# Mutations in a nanobody against a DPANN-group response regulator

The nanobody covered a surface of a DPANN-group response regulator where helices, strands and their connecting loops meet. This patch combined an exposed methionine and accessible backbone with acidic and basic side chains.

Target sequence: MEKKDNQQDNKNTFKKEGKAKTAAKKTVLIIEDQDAIAEAERIILQDQYNVHLASDGLEGLKKVRAIRPDAVVLDIMMPHVDGFEVCKQIREDPSLNHVKIVMVTSKNREHDEQKGMGIGADDYIMKPFEPVELLHVLQQMLG

Starting nanobody: QVQLQESGGGLVQAGGSLRLSCAASGNTSNLAPMGWYRQAPGKEREFVAAITLRGRKFYADSVKGRFTISRDNAKNTVYLQMNSLKPEDTAVYYCASGGIRYWGQGTQVTVSS

The two are predicted to dock like this:
Amino acid sequence: MEKKDNQQDNKNTFKKEGKAKTAAKKTVLIIEDQDAIAEAERIILQDQYNVHLASDGLEGLKKVRAIRPDAVVLDIMMPHVDGFEVCKQIREDPSLNHVKIVMVTSKNREHDEQKGMGIGADDYIMKPFEPVELLHVLQQMLG
Amino acid sequence: QVQLQESGGGLVQAGGSLRLSCAASGNTSNLAPMGWYRQAPGKEREFVAAITLRGRKFYADSVKGRFTISRDNAKNTVYLQMNSLKPEDTAVYYCASGGIRYWGQGTQVTVSS
Repeated sequence: MEKKDNQQDNKNTFKKEGKAKTAAKKTVLIIEDQDAIAEAERIILQDQYNVHLASDGLEGLKKVRAIRPDAVVLDIMMPHVDGFEVCKQIREDPSLNHVKIVMVTSKNREHDEQKGMGIGADDYIMKPFEPVELLHVLQQMLG
Repeated sequence: QVQLQESGGGLVQAGGSLRLSCAASGNTSNLAPMGWYRQAPGKEREFVAAITLRGRKFYADSVKGRFTISRDNAKNTVYLQMNSLKPEDTAVYYCASGGIRYWGQGTQVTVSS
């Protein structure tokens, strides 16, 4: 039996850099410690956005400051520096006030959503989610 | 560039109800999420409720089941229906938009026993 893991047909082979138009293409940073999930999210977004990855909260904070992305897709459940701490530090930095934050949460963690809204997240997506849901949230937030 | 105007505050007896409104104007492209925060004298501002662009609703535990947030997108207005009010709900209620980026001037809610 033949299996194609998350294979994209014309994925990055053609380097659809032509999709990176001369107009300012929006930048999204994905902060996610599970590599398979981060890659799936990147594949969903890469045709429409400049996508960067960070594999933990500390790397995420360094990259958000360096890259100054338009949006962050931020997993809540990460070891050491979790998504709440990342969201809090972004909102505490006035130079990052433009950054839109969508947090990604697991089913049945309603309290986590309430906490994130109180510290300034812009929206939530519950895992598991359909690719179109992530695209729609970002399109609504970024235009 | 976004202006938020709260209304609907006032004095009410414990057990009563009030409905707050927050109308947004100006550059409305970054309105969501919209929400309500409150600040009692001598305390820090605390989250009350929020509604996202997609219509997801979130509440602080202290108000869950008593307060309801809603939105009229055609009017760029968010509402907070506050039922079963308690003296500890006394505070200045602030509307916020774009998460916590834009704030209104606040409306006083006073709940007497």

In the starting complex, the binder's CDR1, CDR2 and framework surrounded target Met117. CDR2 also reached the target's acidic Glu113 and Asp123, while CDR3 lay by its Arg91, Asn97 and Lys100. Residues are numbered sequentially along each chain, not by an antibody scheme. All structures and binding effects described here were predicted by computation, and none was measured.

## 1. Arginine 101 to glutamine

Mutating arginine 101 to glutamine in CDR3 ranked the design lower than the starting nanobody, which remained the current lead. The arginine had formed a salt bridge with target Asp122 and a hydrogen bond to the backbone of target Asn97, despite lying near the target's positive Arg91. Glutamine could not be placed reliably, leaving its contacts unknown.

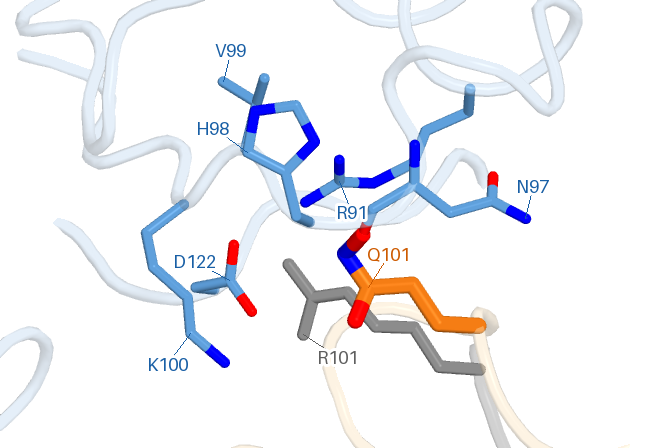
Arginine 101 (gray) to glutamine (orange), with target residues including Arg91, Asn97 and Asp122 in blue. Only one of the repeated predictions is pictured each time, with dashes for its possible hydrogen bonds; some don't hold up in repeat predictions, and the text doesn't count them.

## 2. Arginine 101 to threonine

The mutation of arginine 101 to threonine also ranked lower than the current lead. A short, neutral side chain cannot retain the salt bridge to target Asp122, but the modelled arrangement was too uncertain to establish the cause.

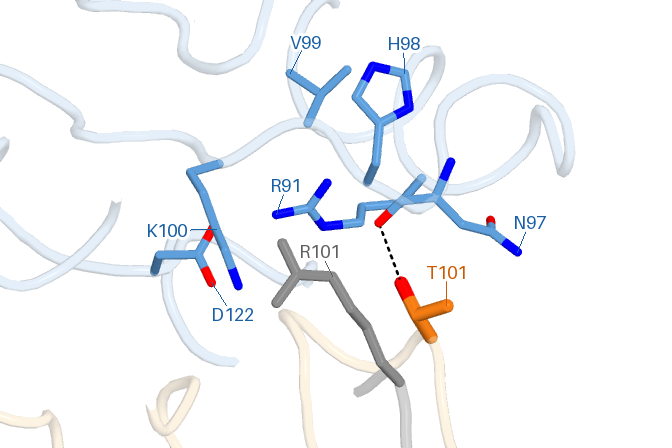
Arginine 101 to threonine, with target Arg91, Asn97, Lys100 and Asp122.

## 3. Alanine 32 to tyrosine

Changing alanine 32 to tyrosine in CDR1 gave a higher-ranking design, which became the current lead. Both side chains only grazed target Asp122, so local contacts did not explain the gain. Elsewhere, binder Asp61 acquired a hydrogen bond to target Gln114, and binder Ile100 lost its packing against target Arg91.

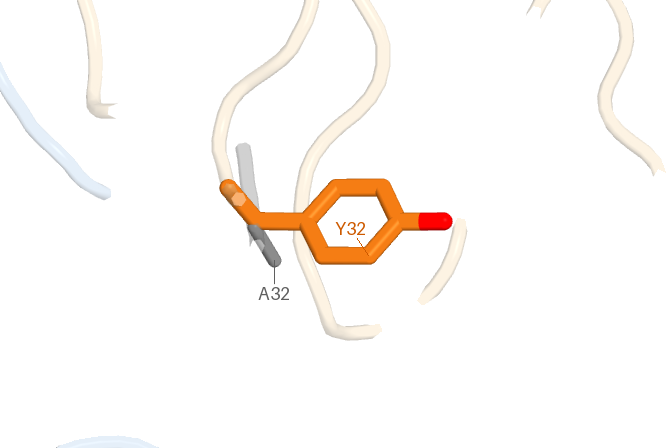
Alanine 32 to tyrosine, with no target residue near enough to draw.

## 4. Phenylalanine 58 to tryptophan

With phenylalanine 58 mutated to tryptophan in CDR2, the design ranked lower and was set aside. Phenylalanine had rested against target Glu113, Met117 and Tyr124. The larger ring kept Glu113 and Met117 but exchanged Tyr124 for target Glu110 and Gln114, and binder Asp61 lost its hydrogen bond to Gln114. These losses may have outweighed the new packing.

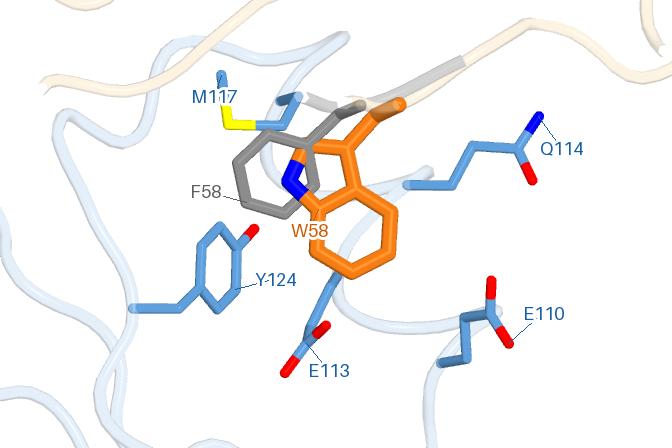
Phenylalanine 58 to tryptophan, with target Glu110, Glu113, Gln114, Met117 and Tyr124.

## 5. Proline 33 to arginine

The CDR1 mutation of proline 33 to arginine ranked higher and joined Tyr32 in the current lead. Arginine preserved proline's packing against target Met117 and Asp122 and added hydrogen bonds to the target backbone at Met117 and Ala121. Its reach and hydrogen-bond donors probably suited the exposed carbonyls there.

Binder Tyr32 now lay against target Asp122 and hydrogen-bonded to target Asp123, and the backbone of binder Ser29 bonded to target Lys100. Binder Leu53 no longer rested on target Gln140.

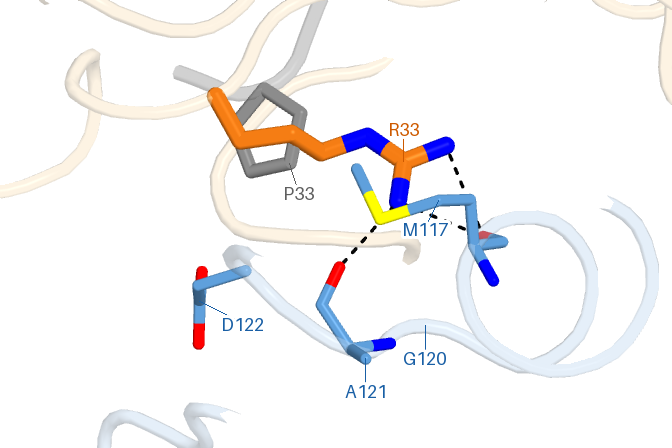
Proline 33 to arginine, with target Met117, Gly120, Ala121 and Asp122.

## 6. Arginine 101 to alanine

A design changing arginine 101 to alanine ranked higher and became the current lead. Arginine had made a salt bridge to target Asp122 and hydrogen bonds to the target backbone at Asn97 and Val99, but sat near the positive charges of target Arg91 and Lys100. Alanine kept only the packing against Asn97.

Relief of repulsion may have outweighed the lost bonds. However, glutamine and threonine had also removed the charge and ranked lower, so alanine's small size or the intervening CDR1 mutations probably mattered too.

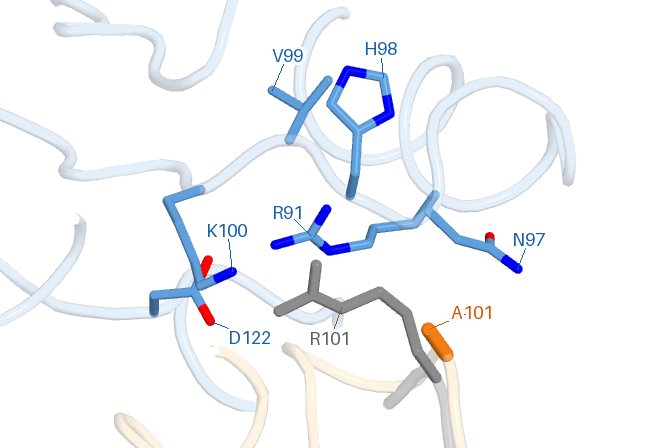
Arginine 101 to alanine, with target Arg91, Asn97, Val99, Lys100 and Asp122.

## 7. Phenylalanine 58 to tryptophan

On the updated lead, phenylalanine 58 to tryptophan left the ranking about the same and was not retained. Both rings contacted target Glu113 and Met117. Tryptophan added a hydrogen bond to Glu113 and packing against target Asp123 and Tyr124, without evident benefit. The contrast with design 4 suggested that its effect depended on the surrounding binder residues.

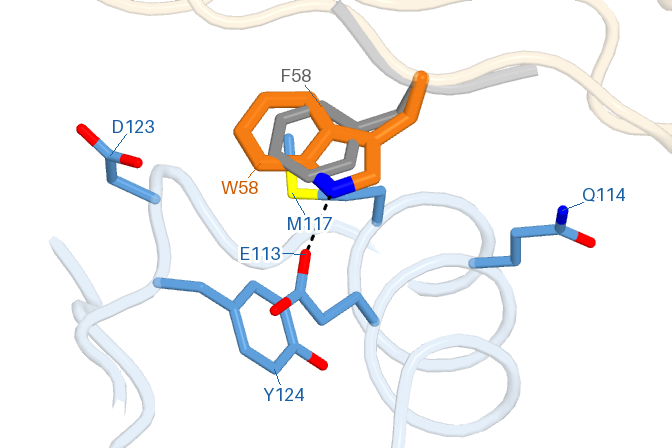
Phenylalanine 58 to tryptophan, with target Glu113, Met117, Asp123 and Tyr124.

## 8. Threonine 52 to asparagine and phenylalanine 58 to tryptophan

Together, threonine 52 to asparagine and phenylalanine 58 to tryptophan ranked higher, and both CDR2 mutations entered the current lead. Threonine had simply rested against target Asp123, whereas asparagine hydrogen-bonded to it and to the backbone of target Asp122. Tryptophan kept the packing against target Glu113 and Met117 and again bonded to Glu113. The backbone of binder Gly99 lost a hydrogen bond to Asp122.

Because tryptophan alone had made little difference on the same lead, the gain probably came from the asparagine amide, either independently or in concert with the larger ring.

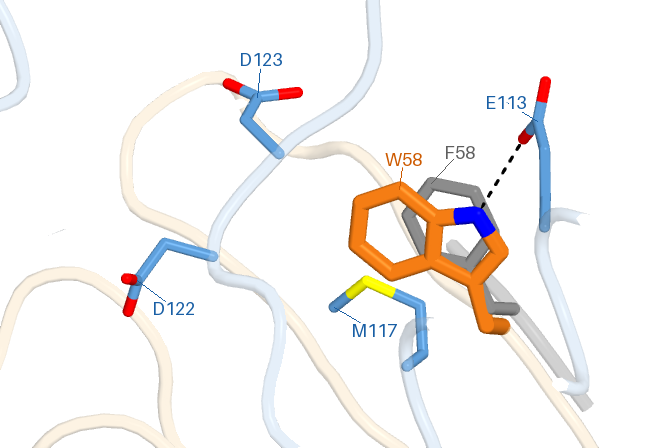
Phenylalanine 58 to tryptophan, with target Glu113, Met117, Asp122 and Asp123.

## 9. Tyrosine 32 to arginine

Mutating tyrosine 32 to arginine placed the design far lower than the current lead. Tyrosine had by now spanned target Asp122, Asp123, Gln140 and Met141, with a hydrogen bond to Asp123. Arginine contacted Met141 and bonded to the backbone of Gln140 and Met141 but, despite its charge, engaged neither aspartate.

Binder Asn52 also lost its bond to the Asp122 backbone, and binder Arg54 its packing against target Val137. The ring may therefore have supported neighbouring contacts as well as its own.

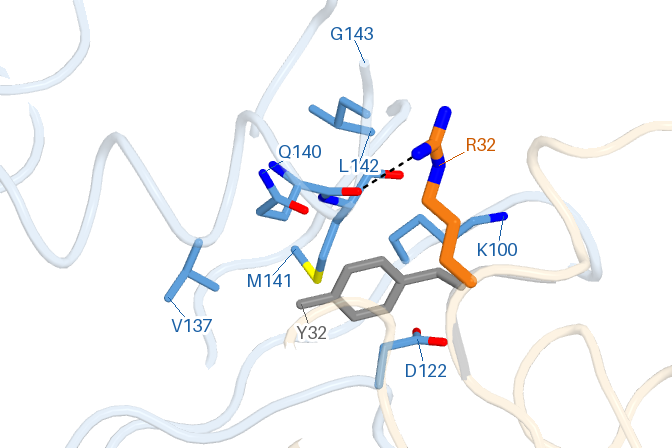
Tyrosine 32 to arginine, with target Asp122, Val137, Gln140 and Met141.

## 10. Tyrosine 59 to histidine

The ranking was essentially unchanged by tyrosine 59 to histidine in CDR2, and the current lead stood. Tyrosine had made only glancing contact with target Gln114. Histidine formed a hydrogen bond to it through the binder backbone, consistent with a minor role for the side chain.

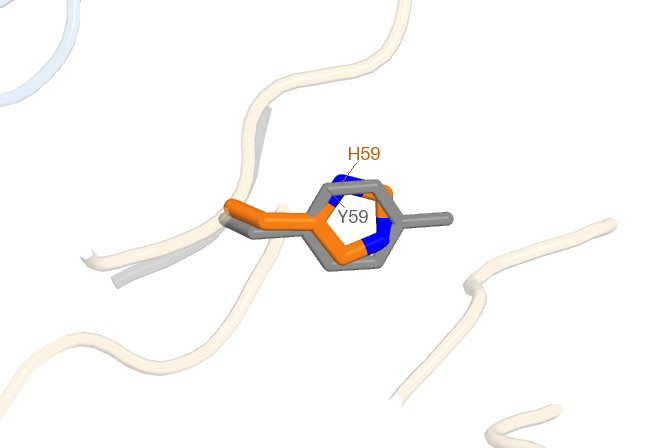
Tyrosine 59 to histidine, with no target residue within drawing distance.

## 11. Glycine 99 to glutamine

In CDR3, glycine 99 to glutamine ranked lower and was not kept. Glycine had lightly brushed target Arg91, Gly120 and Asp122. Glutamine settled against target Asn97, while binder Ala101 lost that contact and binder Ile100 lost its packing against Arg91 and Gly120. Added bulk or reduced backbone freedom probably disturbed the loop.

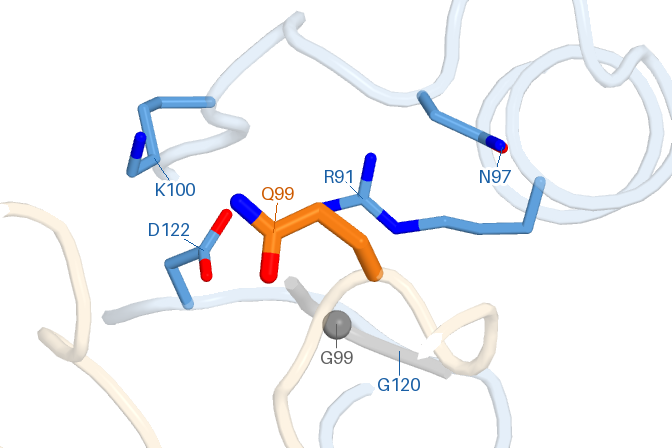
Glycine 99 to glutamine, with target Arg91, Asn97, Gly120 and Asp122.

## 12. Asparagine 30 to serine

Asparagine 30 to serine in CDR1 ranked about level with the current lead and was not carried forward. Asparagine had only skimmed target Asn97, His98 and Lys100, and serine made no persistent contact. There was apparently little to lose here.

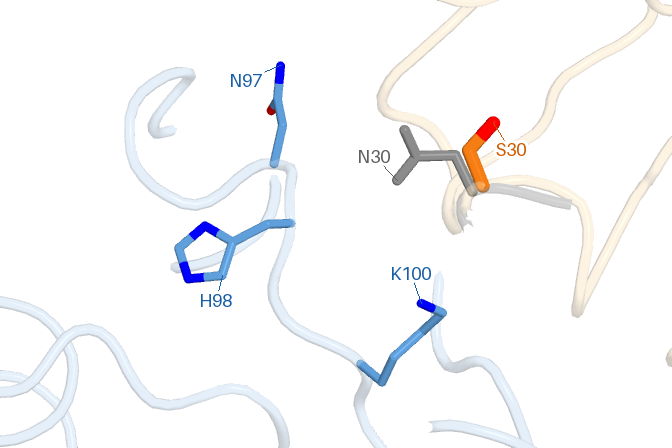
Asparagine 30 to serine, with target Asn97, His98 and Lys100.

## 13. Alanine 101 to serine

Changing alanine 101 to serine made no appreciable difference to the ranking, so alanine stayed. Serine retained the packing against target Asn97 and added a hydrogen bond to it. Such a bond may gain little when it replaces bonds to water.

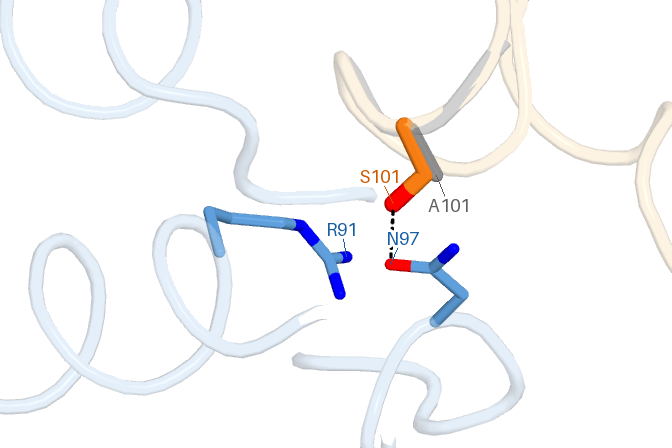
Alanine 101 to serine, with target Arg91 and Asn97.

## 14. Tyrosine 32 to glutamine

The design with tyrosine 32 mutated to glutamine ranked far lower and was dropped. Glutamine lay against target Lys100 and Met141 and bonded to the target backbone at Gln140 and Met141. Tyrosine's contacts with target Asp122 and Asp123 disappeared, as did that of binder Ile100 with target Gly120. As with arginine, the backbone bonds seemed a poor substitute for the ring and its hydroxyl.

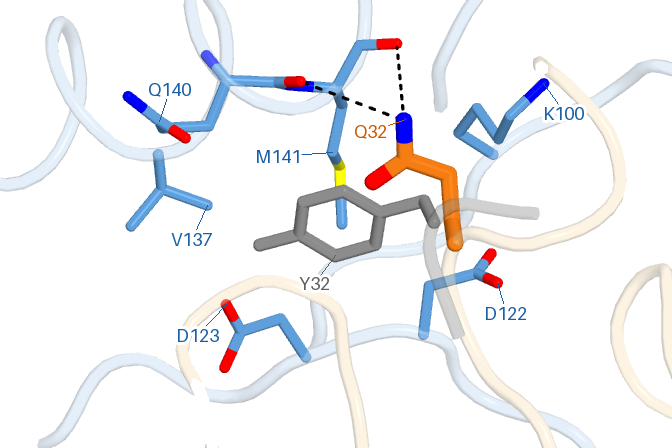
Tyrosine 32 to glutamine, with target Lys100, Asp122, Asp123, Gln140 and Met141.

## 15. Tyrosine 32 to asparagine

Tyrosine 32 to asparagine likewise ranked far lower, leaving the current lead in place. Apparently too short to fill tyrosine's space, asparagine made only marginal contact with target Lys100, Asp122 and Met141 and no bond to target Asp123. Binder Ser29 lost its backbone bond to Lys100, and binder Ile100 its packing against target Gly120.

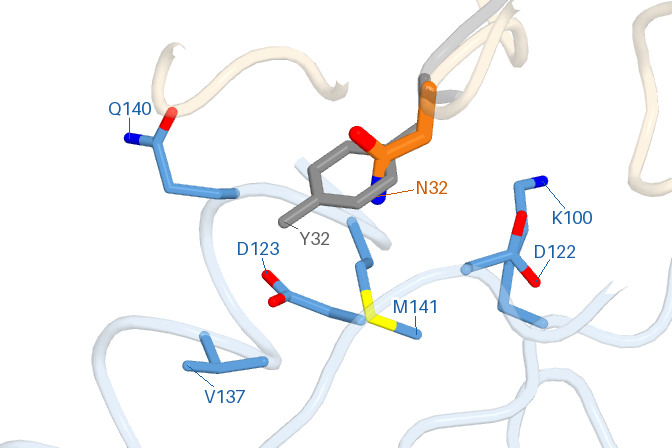
Tyrosine 32 to asparagine, with target Lys100, Asp122, Asp123, Gln140 and Met141.

## The final design and what the target favored

Design 8 was the best overall and ranked far higher than the starting nanobody, with a confidently predicted interface. It carried alanine 32 to tyrosine, proline 33 to arginine, threonine 52 to asparagine, phenylalanine 58 to tryptophan and arginine 101 to alanine.

Final nanobody: QVQLQESGGGLVQAGGSLRLSCAASGNTSNLYRMGWYRQAPGKEREFVAAINLRGRKWYADSVKGRFTISRDNAKNTVYLQMNSLKPEDTAVYYCASGGIAYWGQGTQVTVSS

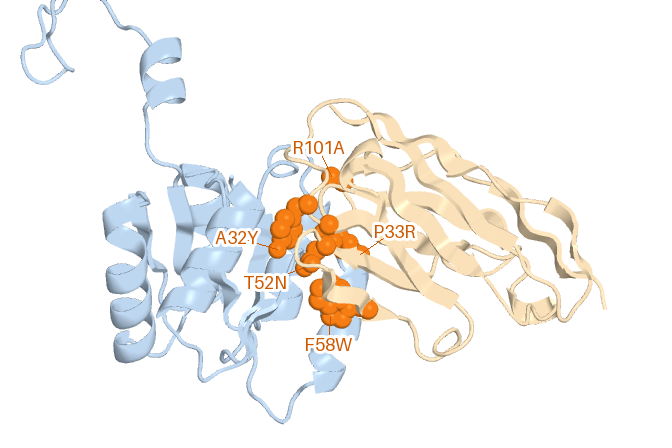
The final complex, with the target in pale blue, the binder in pale orange and the side chains that differ from the start as orange spheres.

The predictions favored a binder that enclosed target Met117 and offered hydrogen-bond donors to the nearby backbone and acidic side chains. Binder Phe47 and Trp58 supplied aromatic packing, while Arg33 and Tyr37 bonded to the target backbone. Binder Tyr32, Asn52, Arg54 and Arg56 converged on target Asp123, and the hydrophobic binder Ile100 covered target Arg91, Ile119 and Gly120. Binder positions 37, 47, 54, 56 and 100 were never mutated, so their roles rested on modelled contacts alone.

The clearest preferences in the binder were for tyrosine at 32, linking the target aspartates to the helix bearing Gln140 and Met141, and for the long donor arginine at 33. An amide at 52 was favored alongside tryptophan at 58. Near the target's basic patch, the predictions favored small, neutral residues: glycine at 99 and alanine or serine at 101. They argued against adding bulk at 99, keeping arginine at 101 and, most strongly, trading the ring at 32 for a non-aromatic polar side chain, even one that made new hydrogen bonds.